# Fitting a helical minibinder to a PepSY domain

The target, a PepSY domain-containing protein, poses a problem of mixed chemistry. Its binding site places nonpolar side chains and strand backbone among acidic residues and lysines. A binder must cover the greasy parts without stranding a charge or hydrogen-bonding group away from water.

Target sequence: MNKLIAALLISTATLSAAAHAEDELCNVPKSEWQTQDALEQAVKEKGWEVRKIKVDEGCYEVYAKDDKGERVEAYFNPKSFEIVKMQD

Starting binder, 76 residues: DLREIARQTTAALRQLNVLDASGKASQHDVLKLYKEQSRIRRENREAAANGASAREIRDLRRRITDLTRRIEAALA

Predicted structure:
């Protein structure tokens, strides 16, 4: 009579696909991000002078001057490069 | 209510991205519209957090309606 000892240690890796109705402004997987250099080129084509780029809220946050020298601060989707929030 | 104004403000941003990409308006004009959208969004979020009078809510609604009309006219 063979006795099978099934020590089933279930690591309940609750891979919660429960996005917490994610509150980040952008929600793009890192593998889909375009480079910061590509964003700088896209923003330069708008006539803006880039001062700084950060990652914040899952987005690229761009600090720049527009073509009239006025301050611009905007959040860009890191894949599409659409503006998702403009700071006033 | 403030939730509908928030939805309209988000919709206006999407229209602004379309306008910006279209080239139908100058970068200067588009940027002015983006900044006004940002002011409305910020004030609407502040009103939601802190409470707002009926007058303040009416003023926000008028401003988002006016902004939407300006964007639509520029896209036409």
């Amino acid at each position: 009579m063979n006795k099978l000892i099934a020590a089933l240690l279930i690591s309940t890796a609750t891979l919660s696909a429960a996005a917490h109705a994610e509150d980040e402004l952008c929600n793009v997987p890192k593998s889909e991000w375009q480079t910061q250099d590509a964003l700088e080129q896209a923003v330069k084509e708008k006539g803006w002078e880039v001062r700084k780029i950060k990652v914040d809220e899952g987005c690229y946050e761009v600090y720049a001057k527009d073509d009239k020298g006025e301050r611009v601060e905007a959040y860009f989707n890191p894949k599409s490069f659409e503006i998702v929030k403009m700071q006033d | 209510d403030l939730r509908e104004i928030a939805r309209q403000t988000t919709a206006a941003l999407r229209q602004l991205n379309v306008l910006d990409a279209s080239g139908k308006a100058s970068q200067h004009d588009v940027l002015k519209l983006y900044k006004e959208q940002s002011r409305i969004r910020r004030e609407n979020r502040e009103a939601a957090a802190n409470g707002a009078s009926a007058r303040e809510i009416r003023d926000l609604r008028r401003r988002i309606t006016d902004l939407t009309r300006r964007i639509e006219a520029a896209l036409a």

All structures and outcomes here are computational predictions from a structural model, plausible but not measured or verified by experiment.

The binder meets the target with its first helix, which includes positions 13 to 20, and its second, which includes positions 27 to 42. Each variant is compared with the reference, the best design so far, beginning with the starting binder.

## L to R at position 13

The binder's L13 packs against V84 on a target strand. With arginine here, the variant is likely a far poorer binder than the reference. It has no reliable pose to inspect, but trading a nonpolar contact for a charge may be costly in this setting.

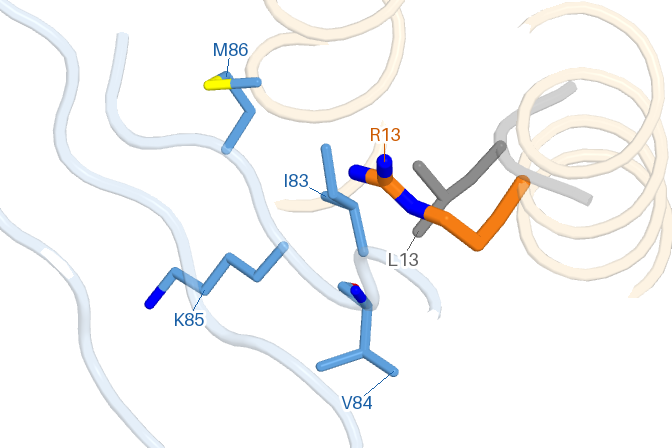
L to R at position 13 near target I83, V84, K85 and M86, with the old side chain gray, the new one orange and the target's residues blue. Here and below, any dashes link polar atoms that lie close in one sampled model; the description keeps to bonds found in a majority of the models.

## L to A at position 13

This substitution trims the same leucine, the partner of target V84, to a methyl group. It presumably makes the binder much inferior to the reference. Again no dependable pose emerges, suggesting that the starting design relies on leucine's contact.

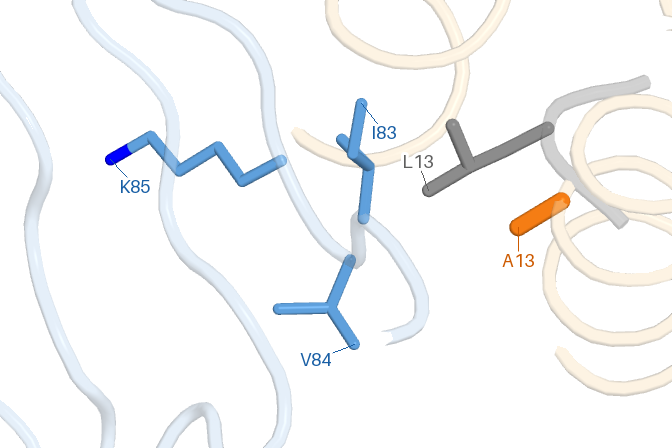
L to A at position 13, beside target I83, V84 and K85.

## R to K at position 42

The binder's R42 forms a salt bridge with target D88. With lysine in its place, predicted binding suffers. K42 finds no lasting partner, and binder S38 also loses its side-chain contacts with D88. Charge alone seems insufficient: arginine reaches farther and offers more hydrogen-bonding geometries.

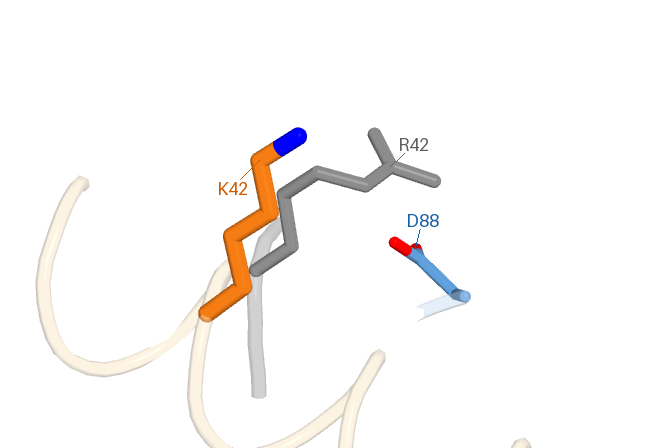
R to K at position 42, with target D88.

## N to F at position 17

The binder's N17 rests on target E82 and hydrogen-bonds to the backbone of I83. For phenylalanine, the predicted binding is about unchanged, so the reference stays. The ring still touches E82 but cannot make the hydrogen bond. New contacts elsewhere, including binder K35 against target M86 and D88, may offset the losses.

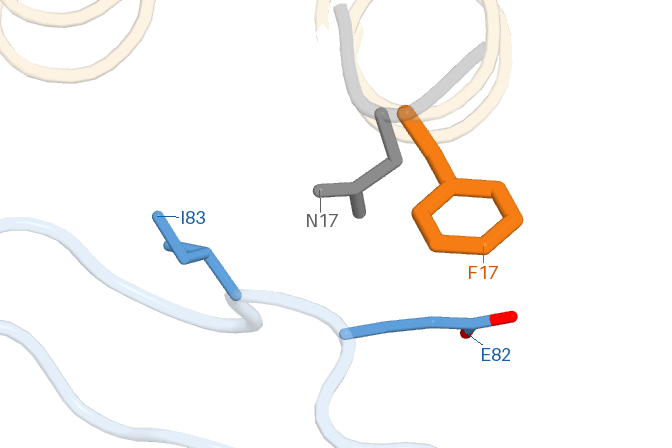
N to F at position 17, next to target E82 and I83.

## Q to Y at position 27, L to G at 31, S to L at 38

The binder's Q27 touches target K46, L31 lies against D66, V72 and M86, and S38 hydrogen-bonds to D88 and the M86 backbone. Consider replacing all three, which is expected to worsen binding greatly. No credible pose results. Glycine removes a packing side chain and tends to destabilize helices, but its share of the damage is unknown.

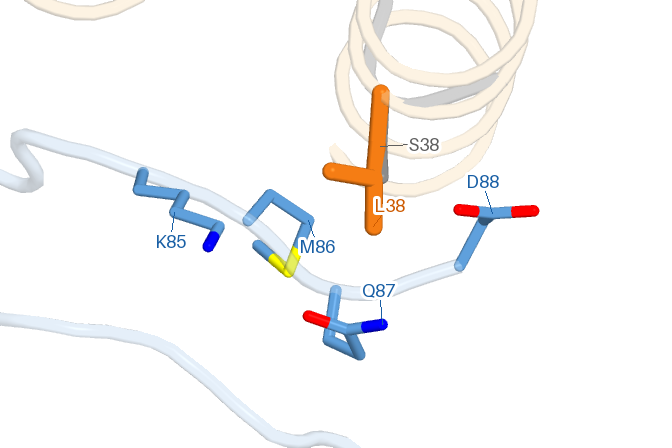
S to L at position 38, overlaid on the earlier design's pose, with target K85, M86, Q87 and D88.

## N to R at position 17

The reference still has N17 against target E82 and the I83 backbone. Arginine here likely gives a better binder, and this variant becomes the reference.

R17 keeps both contacts and puts a positive charge beside acidic E82, a plausible source of the gain. Elsewhere, binder H28 gains a hydrogen bond to target D66, while L13 slips away from V84.

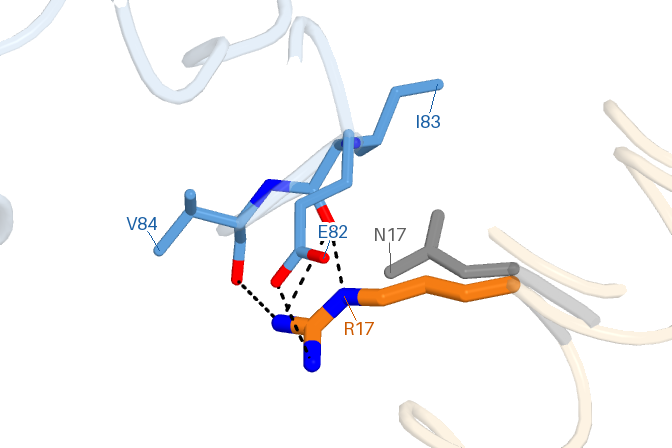
N to R at position 17, alongside target E82, I83 and V84.

## A to Q at position 11, Y to L at 34, S to F at 38

The binder's A11 has no regular target contact, Y34 lies on I83 and M86, and S38 hydrogen-bonds to M86 and D88. Together, the substitutions presumably leave the binder far inferior to the reference.

F38 spreads over target I83 through M86, but L34 only grazes I83 and M86, and Q11 stays unengaged. Binder L31 loses target E70 and V72, and H28 loses its hydrogen bond to D66. These losses may outweigh the new packing, though no single substitution can be blamed.

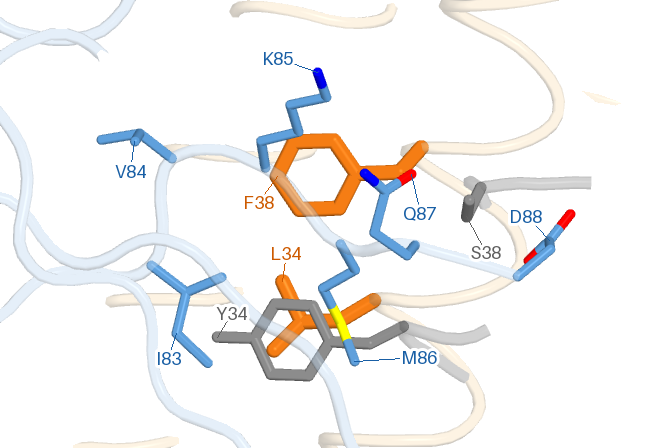
S to F at position 38 and Y to L at position 34, with target I83 through D88.

## L to R at position 13, K to R at 35, S to F at 38

The binder's L13 now only brushes target I83 and V84. K35 pairs with E70, touches D88 and hydrogen-bonds to the R71 backbone, while S38 bonds to M86 and D88. With these three substitutions, modelled binding improves, and all are carried forward.

F38 covers target I83 through M86, R35 keeps the R71 bond and rests on M86, and binder Q27 gains W48 and D67. The broader packing may help, but credit cannot be divided here. R13 makes little contact, and is perhaps tolerated now because leucine had already lost its hold on V84.

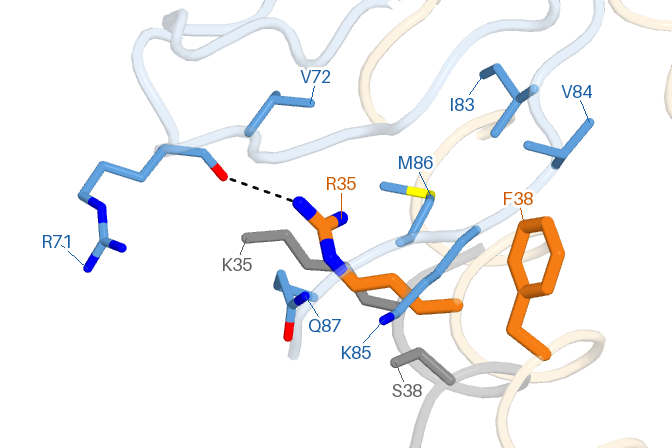
K to R at position 35 and S to F at position 38, with target R71, V72 and I83 through Q87.

## D to E at position 20

The binder's D20 forms a salt bridge with target K46. Glutamate gives weaker predicted binding than the reference. The bridge survives, so the contacts do not explain the decline, though a longer side chain may cost more to hold in place.

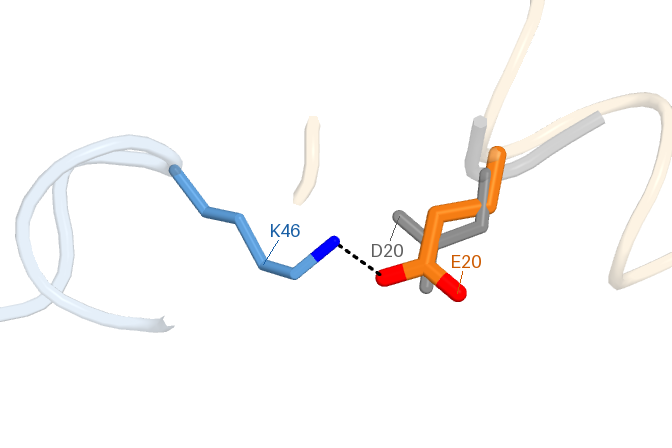
D to E at position 20, with target K46.

## R to M at position 13, R to V at 35, F to R at 38

The binder's R13 skims target I83 and V84, R35 contacts R71 and M86, and F38 covers I83 through M86. Consider this set of substitutions, which is predicted to harm binding severely. The model cannot place the variant with confidence. One suspect is R38, which would bring a charge onto a largely nonpolar patch near target K85.

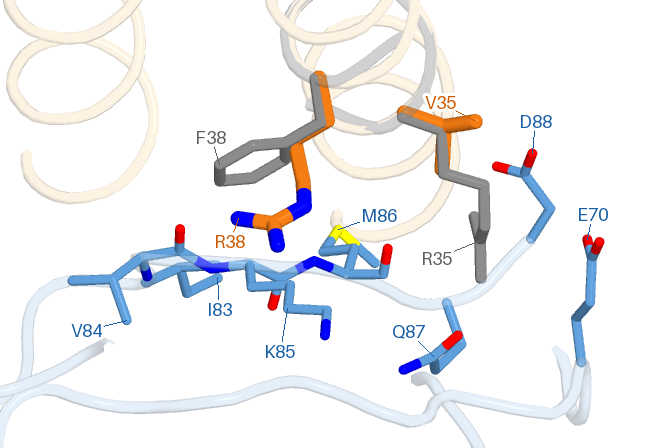
F to R at position 38 and R to V at position 35, overlaid on the earlier design's pose, with target E70 and I83 through D88.

## Y to L at position 34, Q to H at 37, R to S at 41

The binder's Y34 packs on target I83 and M86, whereas Q37 and R41 have no persistent target contacts. This variant is likely a better binder and becomes the reference.

L34 packs on the same pair, H37 and S41 remain unengaged, and binder R13 gains a salt bridge to target E82 and a hydrogen bond to the I83 backbone. A smaller residue at 34 may let the helices settle differently, though it is not tested alone. Leucine at 34 and phenylalanine at 38 also appeared together in a much poorer variant, so their surroundings seem to matter.

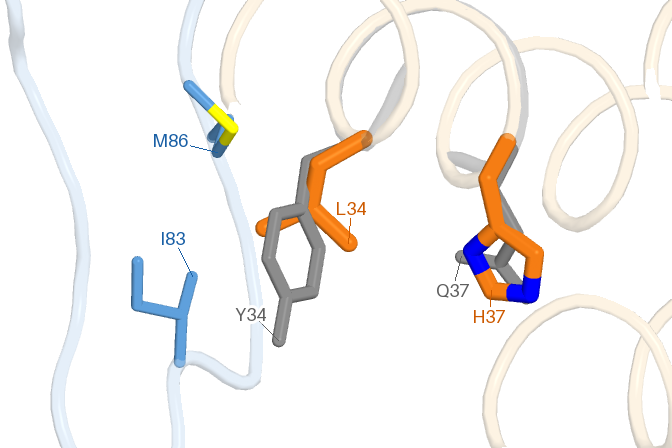
Y to L at position 34 and Q to H at position 37, with target I83 and M86.

## F to S at position 38

The binder's F38 lies across target I83 through M86. Restoring serine presumably makes the binder far inferior to the reference. S38 touches only M86, hydrogen-bonding to its backbone, and distant contacts weaken too, with binder D20 losing its bridge to target K46. This single substitution suggests that the ring steadies the whole interface.

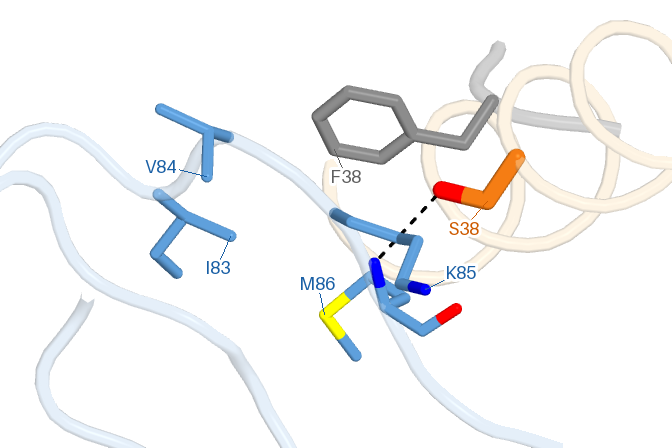
F to S at position 38, against target I83, V84, K85 and M86.

## Q to L at position 27, H to Y at 28, L to T at 31

The binder's Q27 hydrogen-bonds to target W48, H28 hydrogen-bonds to D66, and L31 packs on W48, V72 and M86. When all three change, predicted binding suffers greatly. There is no trustworthy pose, but disturbing two hydrogen bonds and shrinking a nonpolar contact could each contribute.

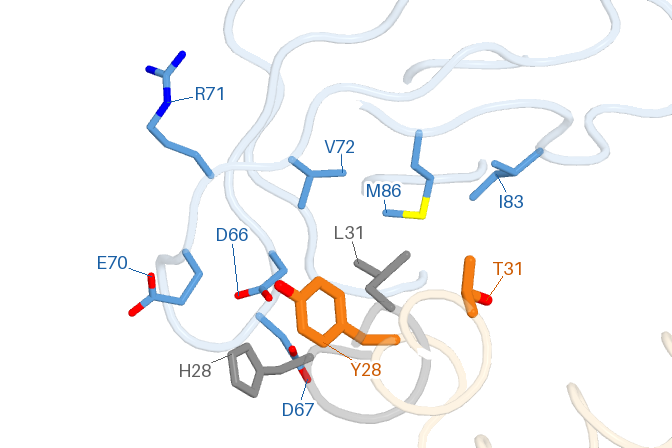
H to Y at position 28 and L to T at position 31, overlaid on the earlier design's pose, with target D66, D67, E70, V72 and M86.

## Q to R at position 27, L to V at 34, R to N at 35

The binder's Q27 sits against target K46, W48 and D67, L34 against I83 and M86, and R35 against M86. The binding prediction for this trio is much weaker than for the reference. No convincing pose is found. Arginine might repel K46, and the two shorter side chains might leave M86 uncovered.

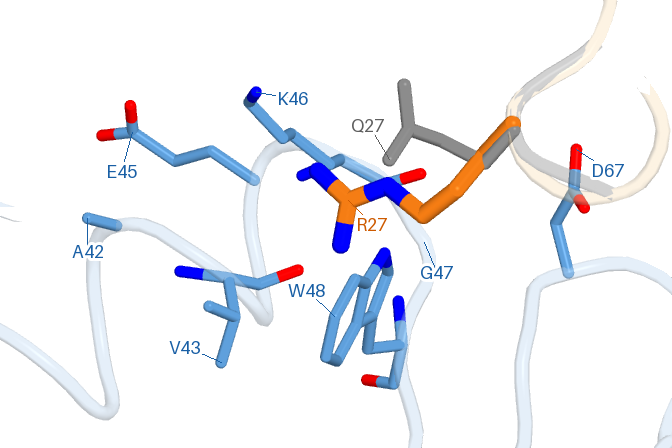
Q to R at position 27, overlaid on the earlier design's pose, near target K46, W48 and D67.

## R to L at position 17, L to E at 31, F to Y at 38

The binder's R17 forms a salt bridge with target E82, L31 contacts W48, V72 and M86, and F38 covers I83 through M86. Consider these substitutions together, which are expected to worsen binding sharply. The pose becomes uncertain. Burying glutamate among nonpolar residues and losing a salt bridge are both plausible causes, so tyrosine cannot be judged separately.

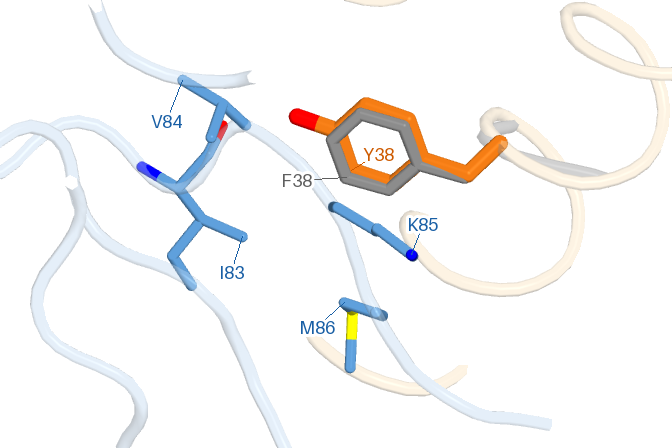
F to Y at position 38, overlaid on the earlier design's pose, with target I83 through M86.

## Q to S at position 27

The binder's Q27 packs on target K46, W48 and D67 and hydrogen-bonds to the last two. With serine, the binder is likely on par with the reference, which is retained. S27 gives up the packing but keeps the hydrogen bond to W48, hinting that this bond matters more than bulk.

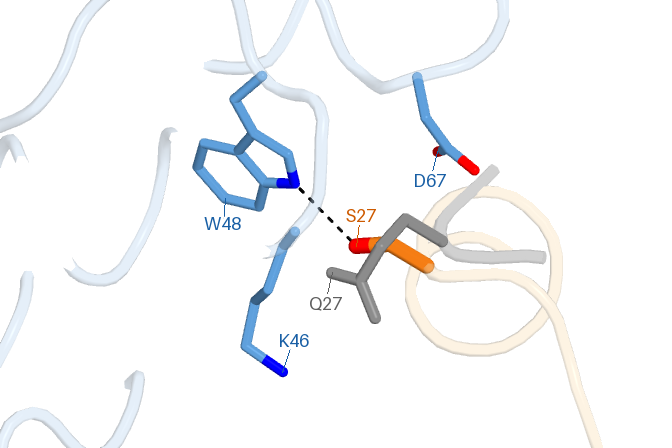
Q to S at position 27, with target K46, W48 and D67.

## L to A at position 34

The binder's L34 rests on target I83 and M86. Alanine presumably makes the binder greatly inferior to the reference. No reliable pose remains, probably because a methyl group cannot fill the space over these nonpolar residues.

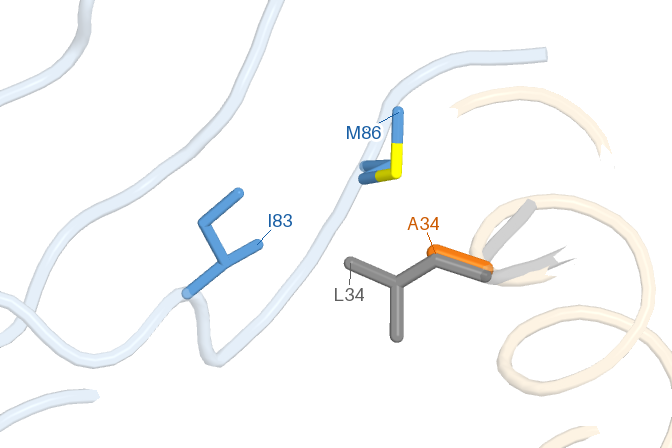
L to A at position 34, overlaid on the earlier design's pose, with target I83 and M86.

## Q to M at position 27

The binder's Q27 combines packing around target K46 with a hydrogen bond to W48. With methionine, computed binding suffers badly. M27 still packs on K46 and W48 but loses the hydrogen bond and the D67 contacts, and binder L31 loses target V72. Taken with the serine result, this points to a need for a polar partner for W48.

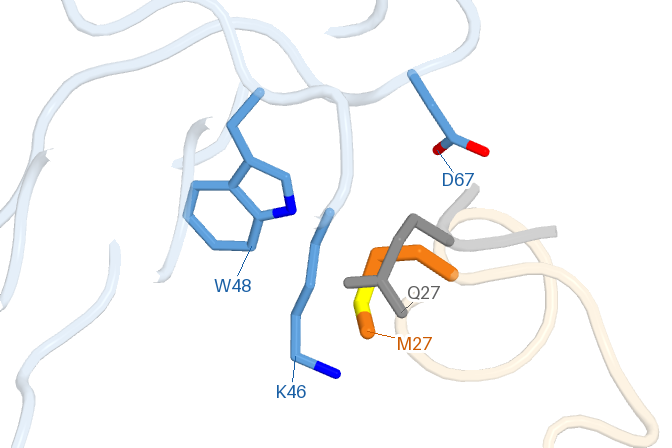
Q to M at position 27, with target K46, W48 and D67.

## What this target wants from a binder

The best design overall is the variant that introduces L34, H37 and S41, and it also carries R13, R17, R35 and F38 from earlier references. It has a confidently modelled interface and is predicted to bind far better than the starting design.

Final binder: DLREIARQTTAARRQLRVLDASGKASQHDVLKLLREHFRISRENREAAANGASAREIRDLRRRITDLTRRIEAALA

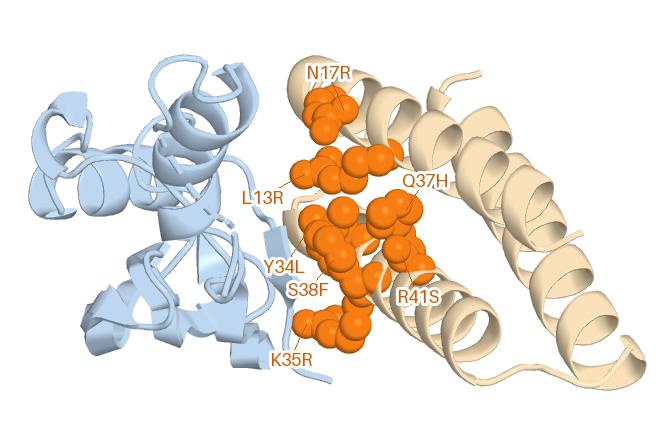
The whole final complex, with the target pale blue, the binder pale orange and side chains that differ from the start as orange spheres.

The predictions favor a nonpolar center. Binder L31 meets target W48, V72 and M86, L34 meets I83 and M86, and F38 spans I83 through M86. Single substitutions support keeping bulk at 34 and 38, while the evidence for 31 comes only from combinations.

Around that center, they favor matched polar groups: binder R13 and R17 at target E82, R39 and R42 at D88, D20 at K46, and H28 at D66. Position 27 appears to need a hydrogen bond to W48, which glutamine or serine can supply.

The predictions argue against shrinking the central side chains, placing charges among them, or making position 27 nonpolar. Even swaps that preserve charge, lysine at 42 and glutamate at 20, fare worse. Finally, they favor judging each residue in context, since arginine at 13 is heavily penalized in the starting design yet forms a salt bridge in the final one.